# Mutating a nanobody against ribosomal protein uS8

The target was small ribosomal subunit protein uS8.

Target sequence: MTMTDPIADFLTRLRNANSAYHDEVTLPHSKLKANIAEILKREGYISDYRTEDARVGKSLVVQLKYGPSRERSIAGLRRVSKPGLRVYAKSTNLPRVLGGLGVAIISTSSGLLTDRQAARQGVGGEVLAYVW

Starting nanobody (VHH), numbered sequentially: QVQLQESGGGLVQPGGSLRLSCAASGFTVRSYIMSWVRQAPGEGREWVSTIMSDSNNTYYADSVKGRFTIARDNVKNTLYLLMDSLKSDDTAVYYCARFDLDVFKWAYWGQGTQVTVSS

The predicted pose of the binder on its target:
Amino acid sequence: MTMTDPIADFLTRLRNANSAYHDEVTLPHSKLKANIAEILKREGYISDYRTEDARVGKSLVVQLKYGPSRERSIAGLRRVSKPGLRVYAKSTNLPRVLGGLGVAIISTSSGLLTDRQAARQGVGGEVLAYVW
Amino acid sequence: QVQLQESGGGLVQPGGSLRLSCAASGFTVRSYIMSWVRQAPGEGREWVSTIMSDSNNTYYADSVKGRFTIARDNVKNTLYLLMDSLKSDDTAVYYCARFDLDVFKWAYWGQGTQVTVSS
Repeated sequence: MTMTDPIADFLTRLRNANSAYHDEVTLPHSKLKANIAEILKREGYISDYRTEDARVGKSLVVQLKYGPSRERSIAGLRRVSKPGLRVYAKSTNLPRVLGGLGVAIISTSSGLLTDRQAARQGVGGEVLAYVW
Repeated sequence: QVQLQESGGGLVQPGGSLRLSCAASGFTVRSYIMSWVRQAPGEGREWVSTIMSDSNNTYYADSVKGRFTIARDNVKNTLYLLMDSLKSDDTAVYYCARFDLDVFKWAYWGQGTQVTVSS
């Protein structure tokens, strides 16, 4: 039986849309996915995101970001902590992605933070994903 | 076997130019994240530049932005660092490195090539 992993599904949809040079990707909304999208926007990996009403529930729409020569703003995405194998990091040993060129998304008691934000706040947590 | 061999270093006057090469074997340079990293005497390693796989996105340290250009030649399977307007602060051993996505580290390094900028 394959375990359900909504974060992995979200990252896969982003990766596929980004590889195909789509302008947007639409998927079922969740608070967790929207919080991830906020980090991606603030760090410059996507241009924007929004929530829209759907026939059933709500949709999250992510606007992908490309440079003038079609440079992809997202070079890669990796799901780190998984339902079958959780990964945690202490505030003193937070992961560095590509030596700092990328970010790690950390789920903390204060919400979702980047590795730098978590370090500044002195908190650790579950390492959800790497983006670069 | 993955191997990286840097070349093109040498002695150059301030304001001069050099092109460093990193010949790769055992893999296709285009398919991997590649970086240049330098180490000055008595200092730690300093990241210089990265080129991403497939997308050709390039990134530079502030100290070299506007003066250095990272590029690759897929026909020759070679990574380049084009260095212009060289300064004495650029004196270092320059290494190329390949990122390993399986272990999520810069796991493959060359032997380095010396660049010396002095009048």

All structures here were computed, and each effect on binding reflects a prediction model's assessment of the interface, not a measurement.

## The CDR3 phenylalanines and the edge of CDR2

Round 1 mutated F to D at position 104 in CDR3, and predicted binding was much weaker. In the starting design, which served as the parent, F104 lay against target V97, Y130 and W132. With aspartate, the model could no longer place the nanobody reliably. A short, charged side chain probably covered little of this hydrophobic patch and was costly to remove from water.

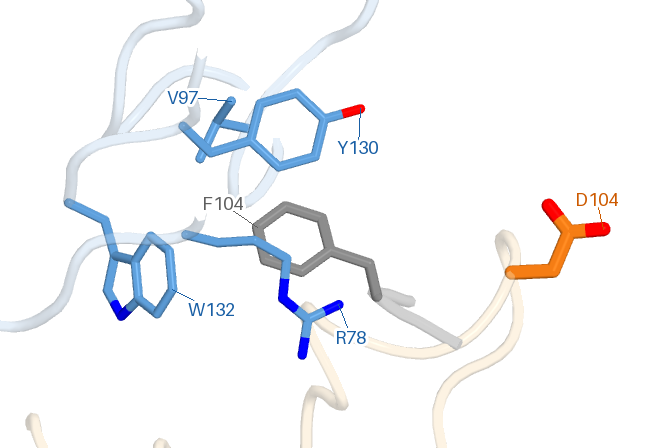
F to D at position 104, overlaid on the parent's pose, with the old side chain gray, the new one orange and target R78, V97, Y130 and W132 blue. In every panel, a dashed line is a polar contact in that particular model; the discussion ignores those that don't recur across predictions.

Round 2, F to L at position 99 in CDR3, was predicted to be strongly deleterious. F99 had rested on L98 in a target loop, and the variant had no well-defined binding mode. Since leucine is also hydrophobic, the ring's reach or flat shape seemed to matter.

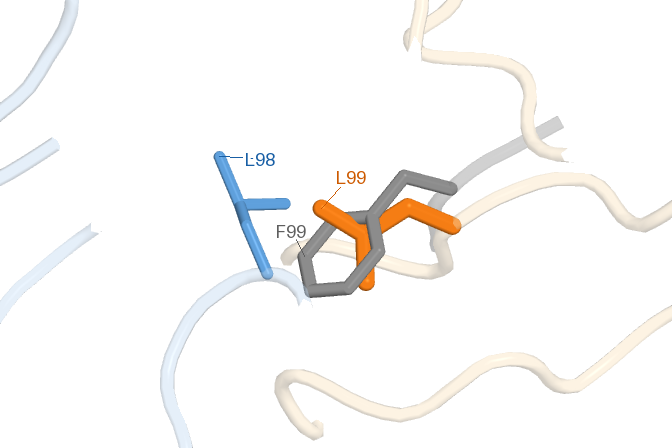
F to L at position 99, shown with target L98.

In round 3, S to Q at position 55 in CDR2 was predicted to be neutral. Serine only grazed target E71 and R72, while the longer glutamine formed a hydrogen bond with target Y21. Such a bond may gain little when it replaces bonds to water. The mutation was not kept.

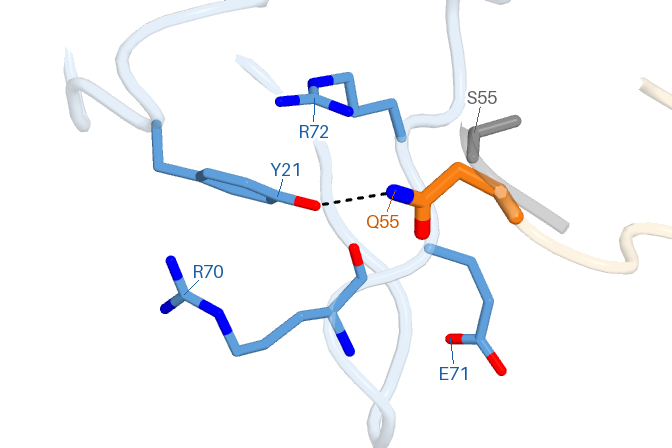
S to Q at position 55, with target Y21, R70, E71 and R72.

Round 4 tried F to Q at position 104, which left the nanobody far less likely to bind, by the model. The ring's packing against target V97, Y130 and W132 gave way to an uncertain placement. Glutamine is uncharged, so charge alone was unlikely to explain the aspartate result.

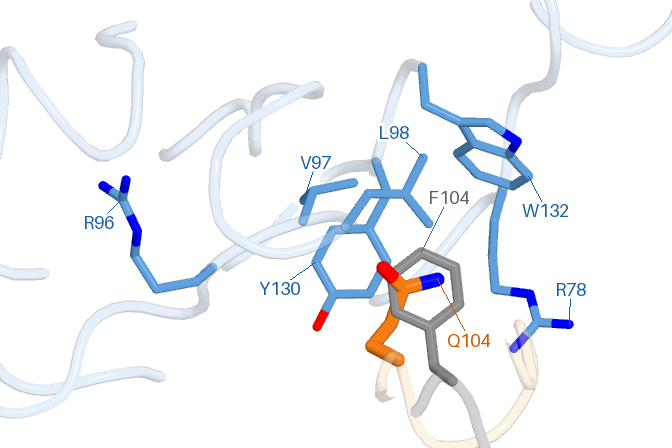
F to Q at position 104, overlaid on the parent's pose, with target R78, R96, V97, L98, Y130 and W132.

With F to N at position 104 in round 5, predicted binding was again much weaker. No dependable complex emerged. Like the other polar replacements, this small amide presumably lacked the broad nonpolar face that phenylalanine offered to the target's valine and aromatic rings.

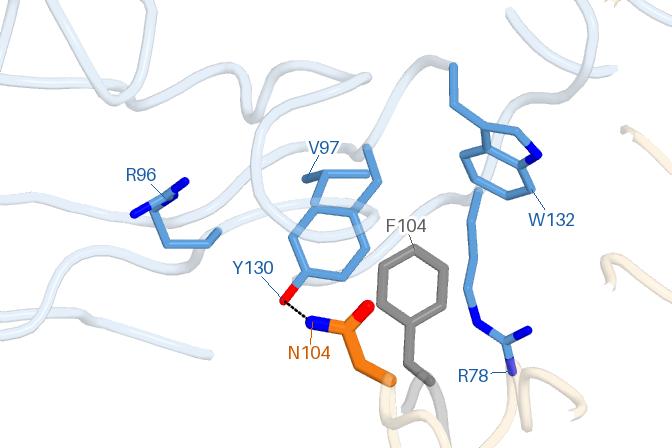
F to N at position 104, with target R78, R96, V97, Y130 and W132.

## Around target L98 and W132

Round 6 combined T to F at position 50 in CDR2 with F to L at position 99, and the pair was predicted to be strongly deleterious. In the parent, T50 touched target L101 and F99 touched target L98; the variant could not be docked with confidence. The mutation at position 99 had already been very damaging alone, so this round said little about F50.

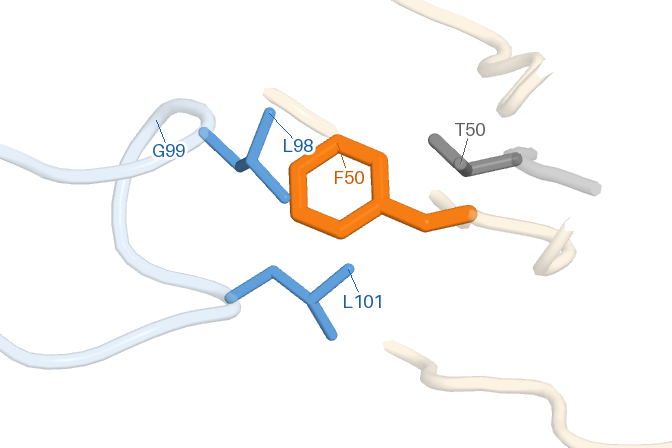
T to F at position 50, with target L98, G99 and L101.

Round 7 changed W to M at position 106 in CDR3, and predicted binding was weaker. Tryptophan had only brushed target L98, whereas the flexible methionine packed against it. Elsewhere, however, binder M52 lost its contact with that leucine, and binder N57 lost its hydrogen bond to the backbone of target R72. Closer local packing was apparently not enough to improve the interface as a whole.

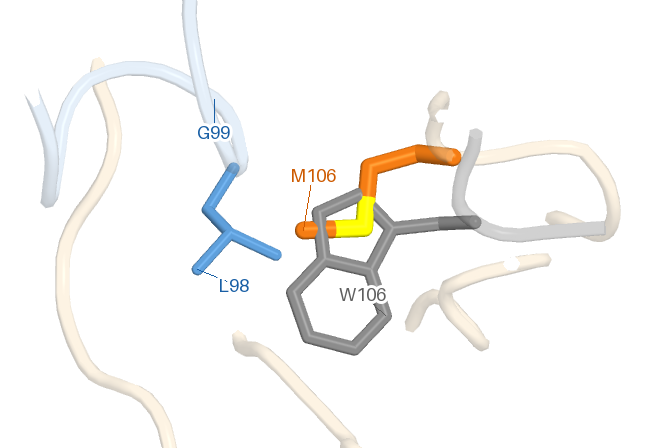
W to M at position 106, beside target L98 and G99.

By the model, round 8's I to F at position 33 in CDR1 made binding far less likely. Isoleucine had sat against target L98, and with phenylalanine the nanobody's placement became uncertain. The larger ring may have crowded the other side chains gathered around that leucine.

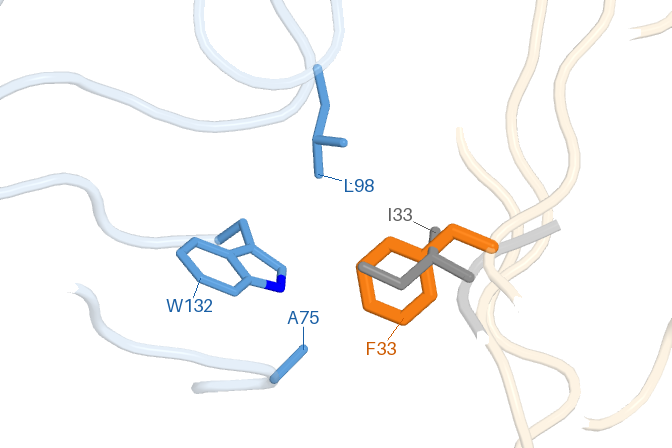
I to F at position 33, with target A75, L98 and W132.

Round 9 paired M to I at position 52 in CDR2 with L to E at position 101 in CDR3, a combination predicted to be deleterious. M52 had contacted target A75, L98 and W132. Binder L101 had also leaned on W132, while its backbone hydrogen-bonded to target R78. The variant gave no reliable arrangement. Branching at 52 or a charge beside the target's tryptophan could have been responsible, but neither mutation was tested alone.

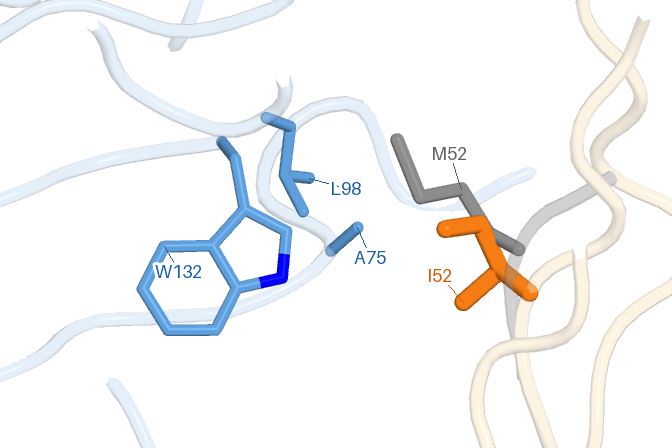
M to I at position 52, with target A75, L98 and W132.

Round 10 made F to W at position 104, and predicted binding was much weaker. The model found no convincing replacement for the parent's fit against target V97, Y130 and W132. Aromatic character alone was therefore insufficient, and the site seemed to need phenylalanine's size and shape as well. The starting design was still the parent.

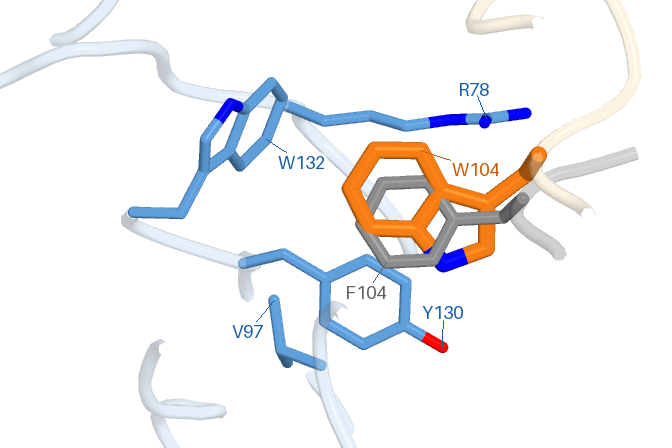
F to W at position 104, with target R78, V97, Y130 and W132.

In round 11, W to Y at position 106 was predicted to be beneficial. Where tryptophan had made only glancing contact, tyrosine packed against target L98 and hydrogen-bonded to its backbone. Binder framework residue W47 also gained contact with target G99. The same M52 and N57 contacts disappeared as in round 7, so those losses alone did not decide either outcome; the new hydrogen bond and framework packing plausibly made the difference. This variant became the parent.

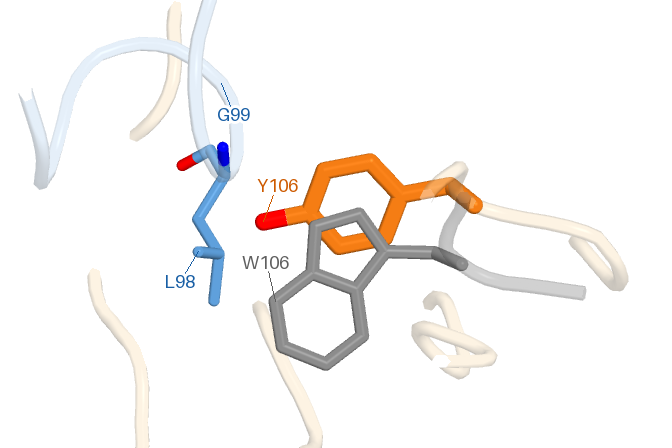
W to Y at position 106, beside target L98 and G99.

## CDR2 opposite target A75 and L101

Round 12 introduced M to V at position 52, and the nanobody became far less likely to bind, by the model. In this parent, M52 only skimmed target A75, L101 and W132, yet shortening it left no trustworthy binding mode. Such light contacts did not readily explain so large an effect.

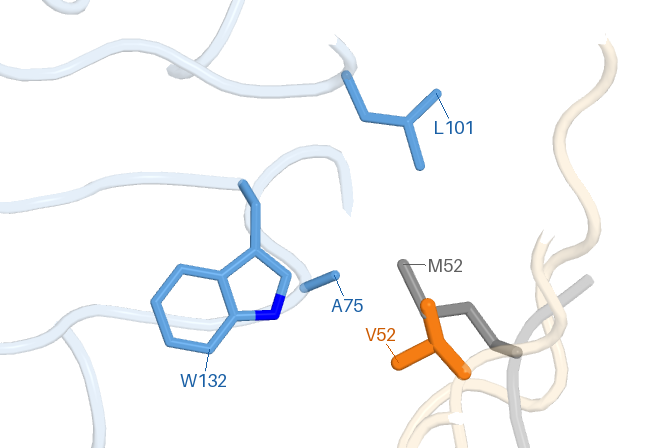
M to V at position 52, with target A75, L101 and W132.

Round 13 combined T to F at position 50 with S to A at position 53, and predicted binding was stronger. Threonine had packed only against target L101, whereas F50 spanned target A75, L98, L101 and W132. Position 53 made no lasting target contact before or after.

The neighbors adjusted too. Binder W47 gained target L98, and binder Y59 traded target L101 for packing on A75 and a hydrogen bond to the R72 backbone. Binder I33 lost its packing against target L98, and Y106 lost its hydrogen bond there. The ring's wider hydrophobic coverage was a plausible cause of the gain, although the mutations were not separated. Both were carried forward.

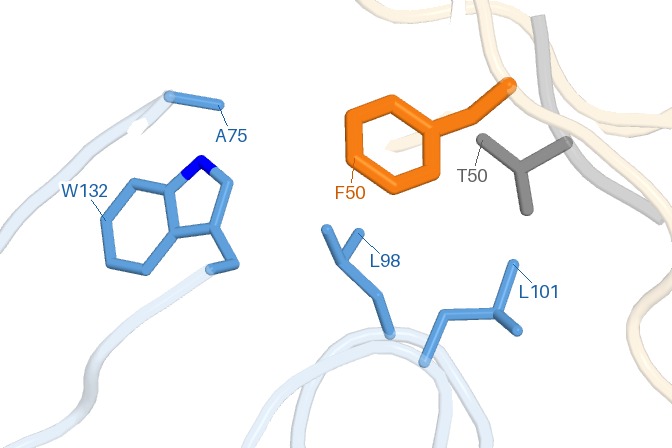
T to F at position 50, with target A75, L98, L101 and W132.

Round 14 repeated M to V at position 52 on the new parent, where it was predicted to be beneficial. Methionine had packed against target A75, which valine scarcely reached, so added contact was not the explanation. Perhaps F50 now filled this region and suited a smaller neighbor, whereas the small T50 in round 12 had needed methionine's bulk. V52 was kept.

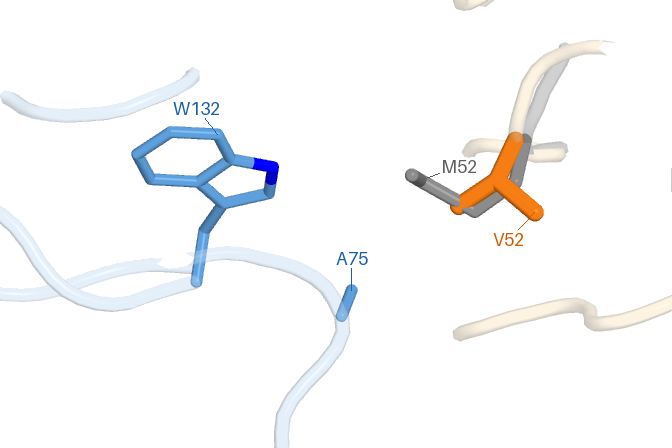
M to V at position 52, with target A75 and W132.

Round 15 changed F to L at position 50, giving much weaker predicted binding. Leucine still touched target L98 and L101 but no longer packed against A75 or W132. Binder I33 regained target L98 without making up the loss, suggesting that the ring's span across the patch mattered. The parent kept F50.

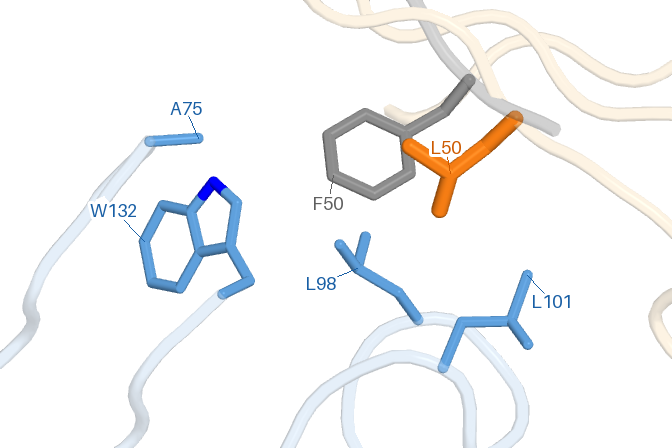
F to L at position 50, with target A75, L98, L101 and W132.

## The interface as a whole

The best design came from round 14, with predicted binding far stronger than at the start. It carried T to F at position 50, M to V at position 52, S to A at position 53 and W to Y at position 106.

Final sequence: QVQLQESGGGLVQPGGSLRLSCAASGFTVRSYIMSWVRQAPGEGREWVSFIVADSNNTYYADSVKGRFTIARDNVKNTLYLLMDSLKSDDTAVYYCARFDLDVFKYAYWGQGTQVTVSS

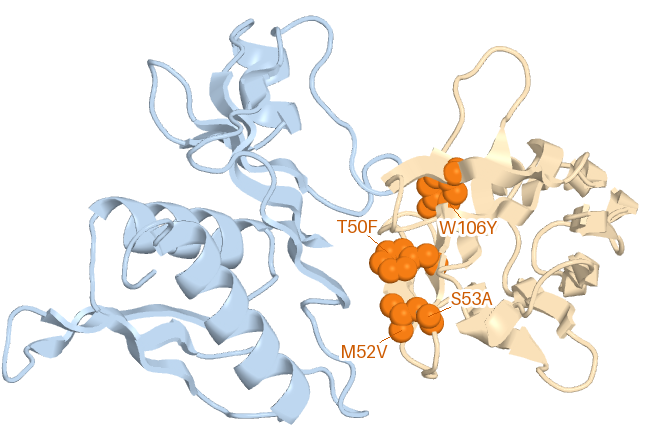
The whole final complex, with the target pale blue, the binder pale orange and side chains that differ from the start as orange spheres.

The predictions favored closely fitted aromatic side chains over the hydrophobic surface around target L98 and W132. That meant phenylalanine at binder position 104 against target V97, Y130 and W132, at 99 against L98, and at 50 bridging A75, L98, L101 and W132. Binder W47 and Y106 added packing around target L98. Binder Y59 and L101 combined packing with hydrogen bonds to the target's R72 backbone and to R78, respectively.

The predictions disfavored polar residues or tryptophan at 104, leucine in place of the rings at 50 and 99, phenylalanine at 33 and methionine at 106. An extra hydrogen bond from position 55 brought no predicted gain, and the smaller valine at 52 was favored only once F50 and A53 were present.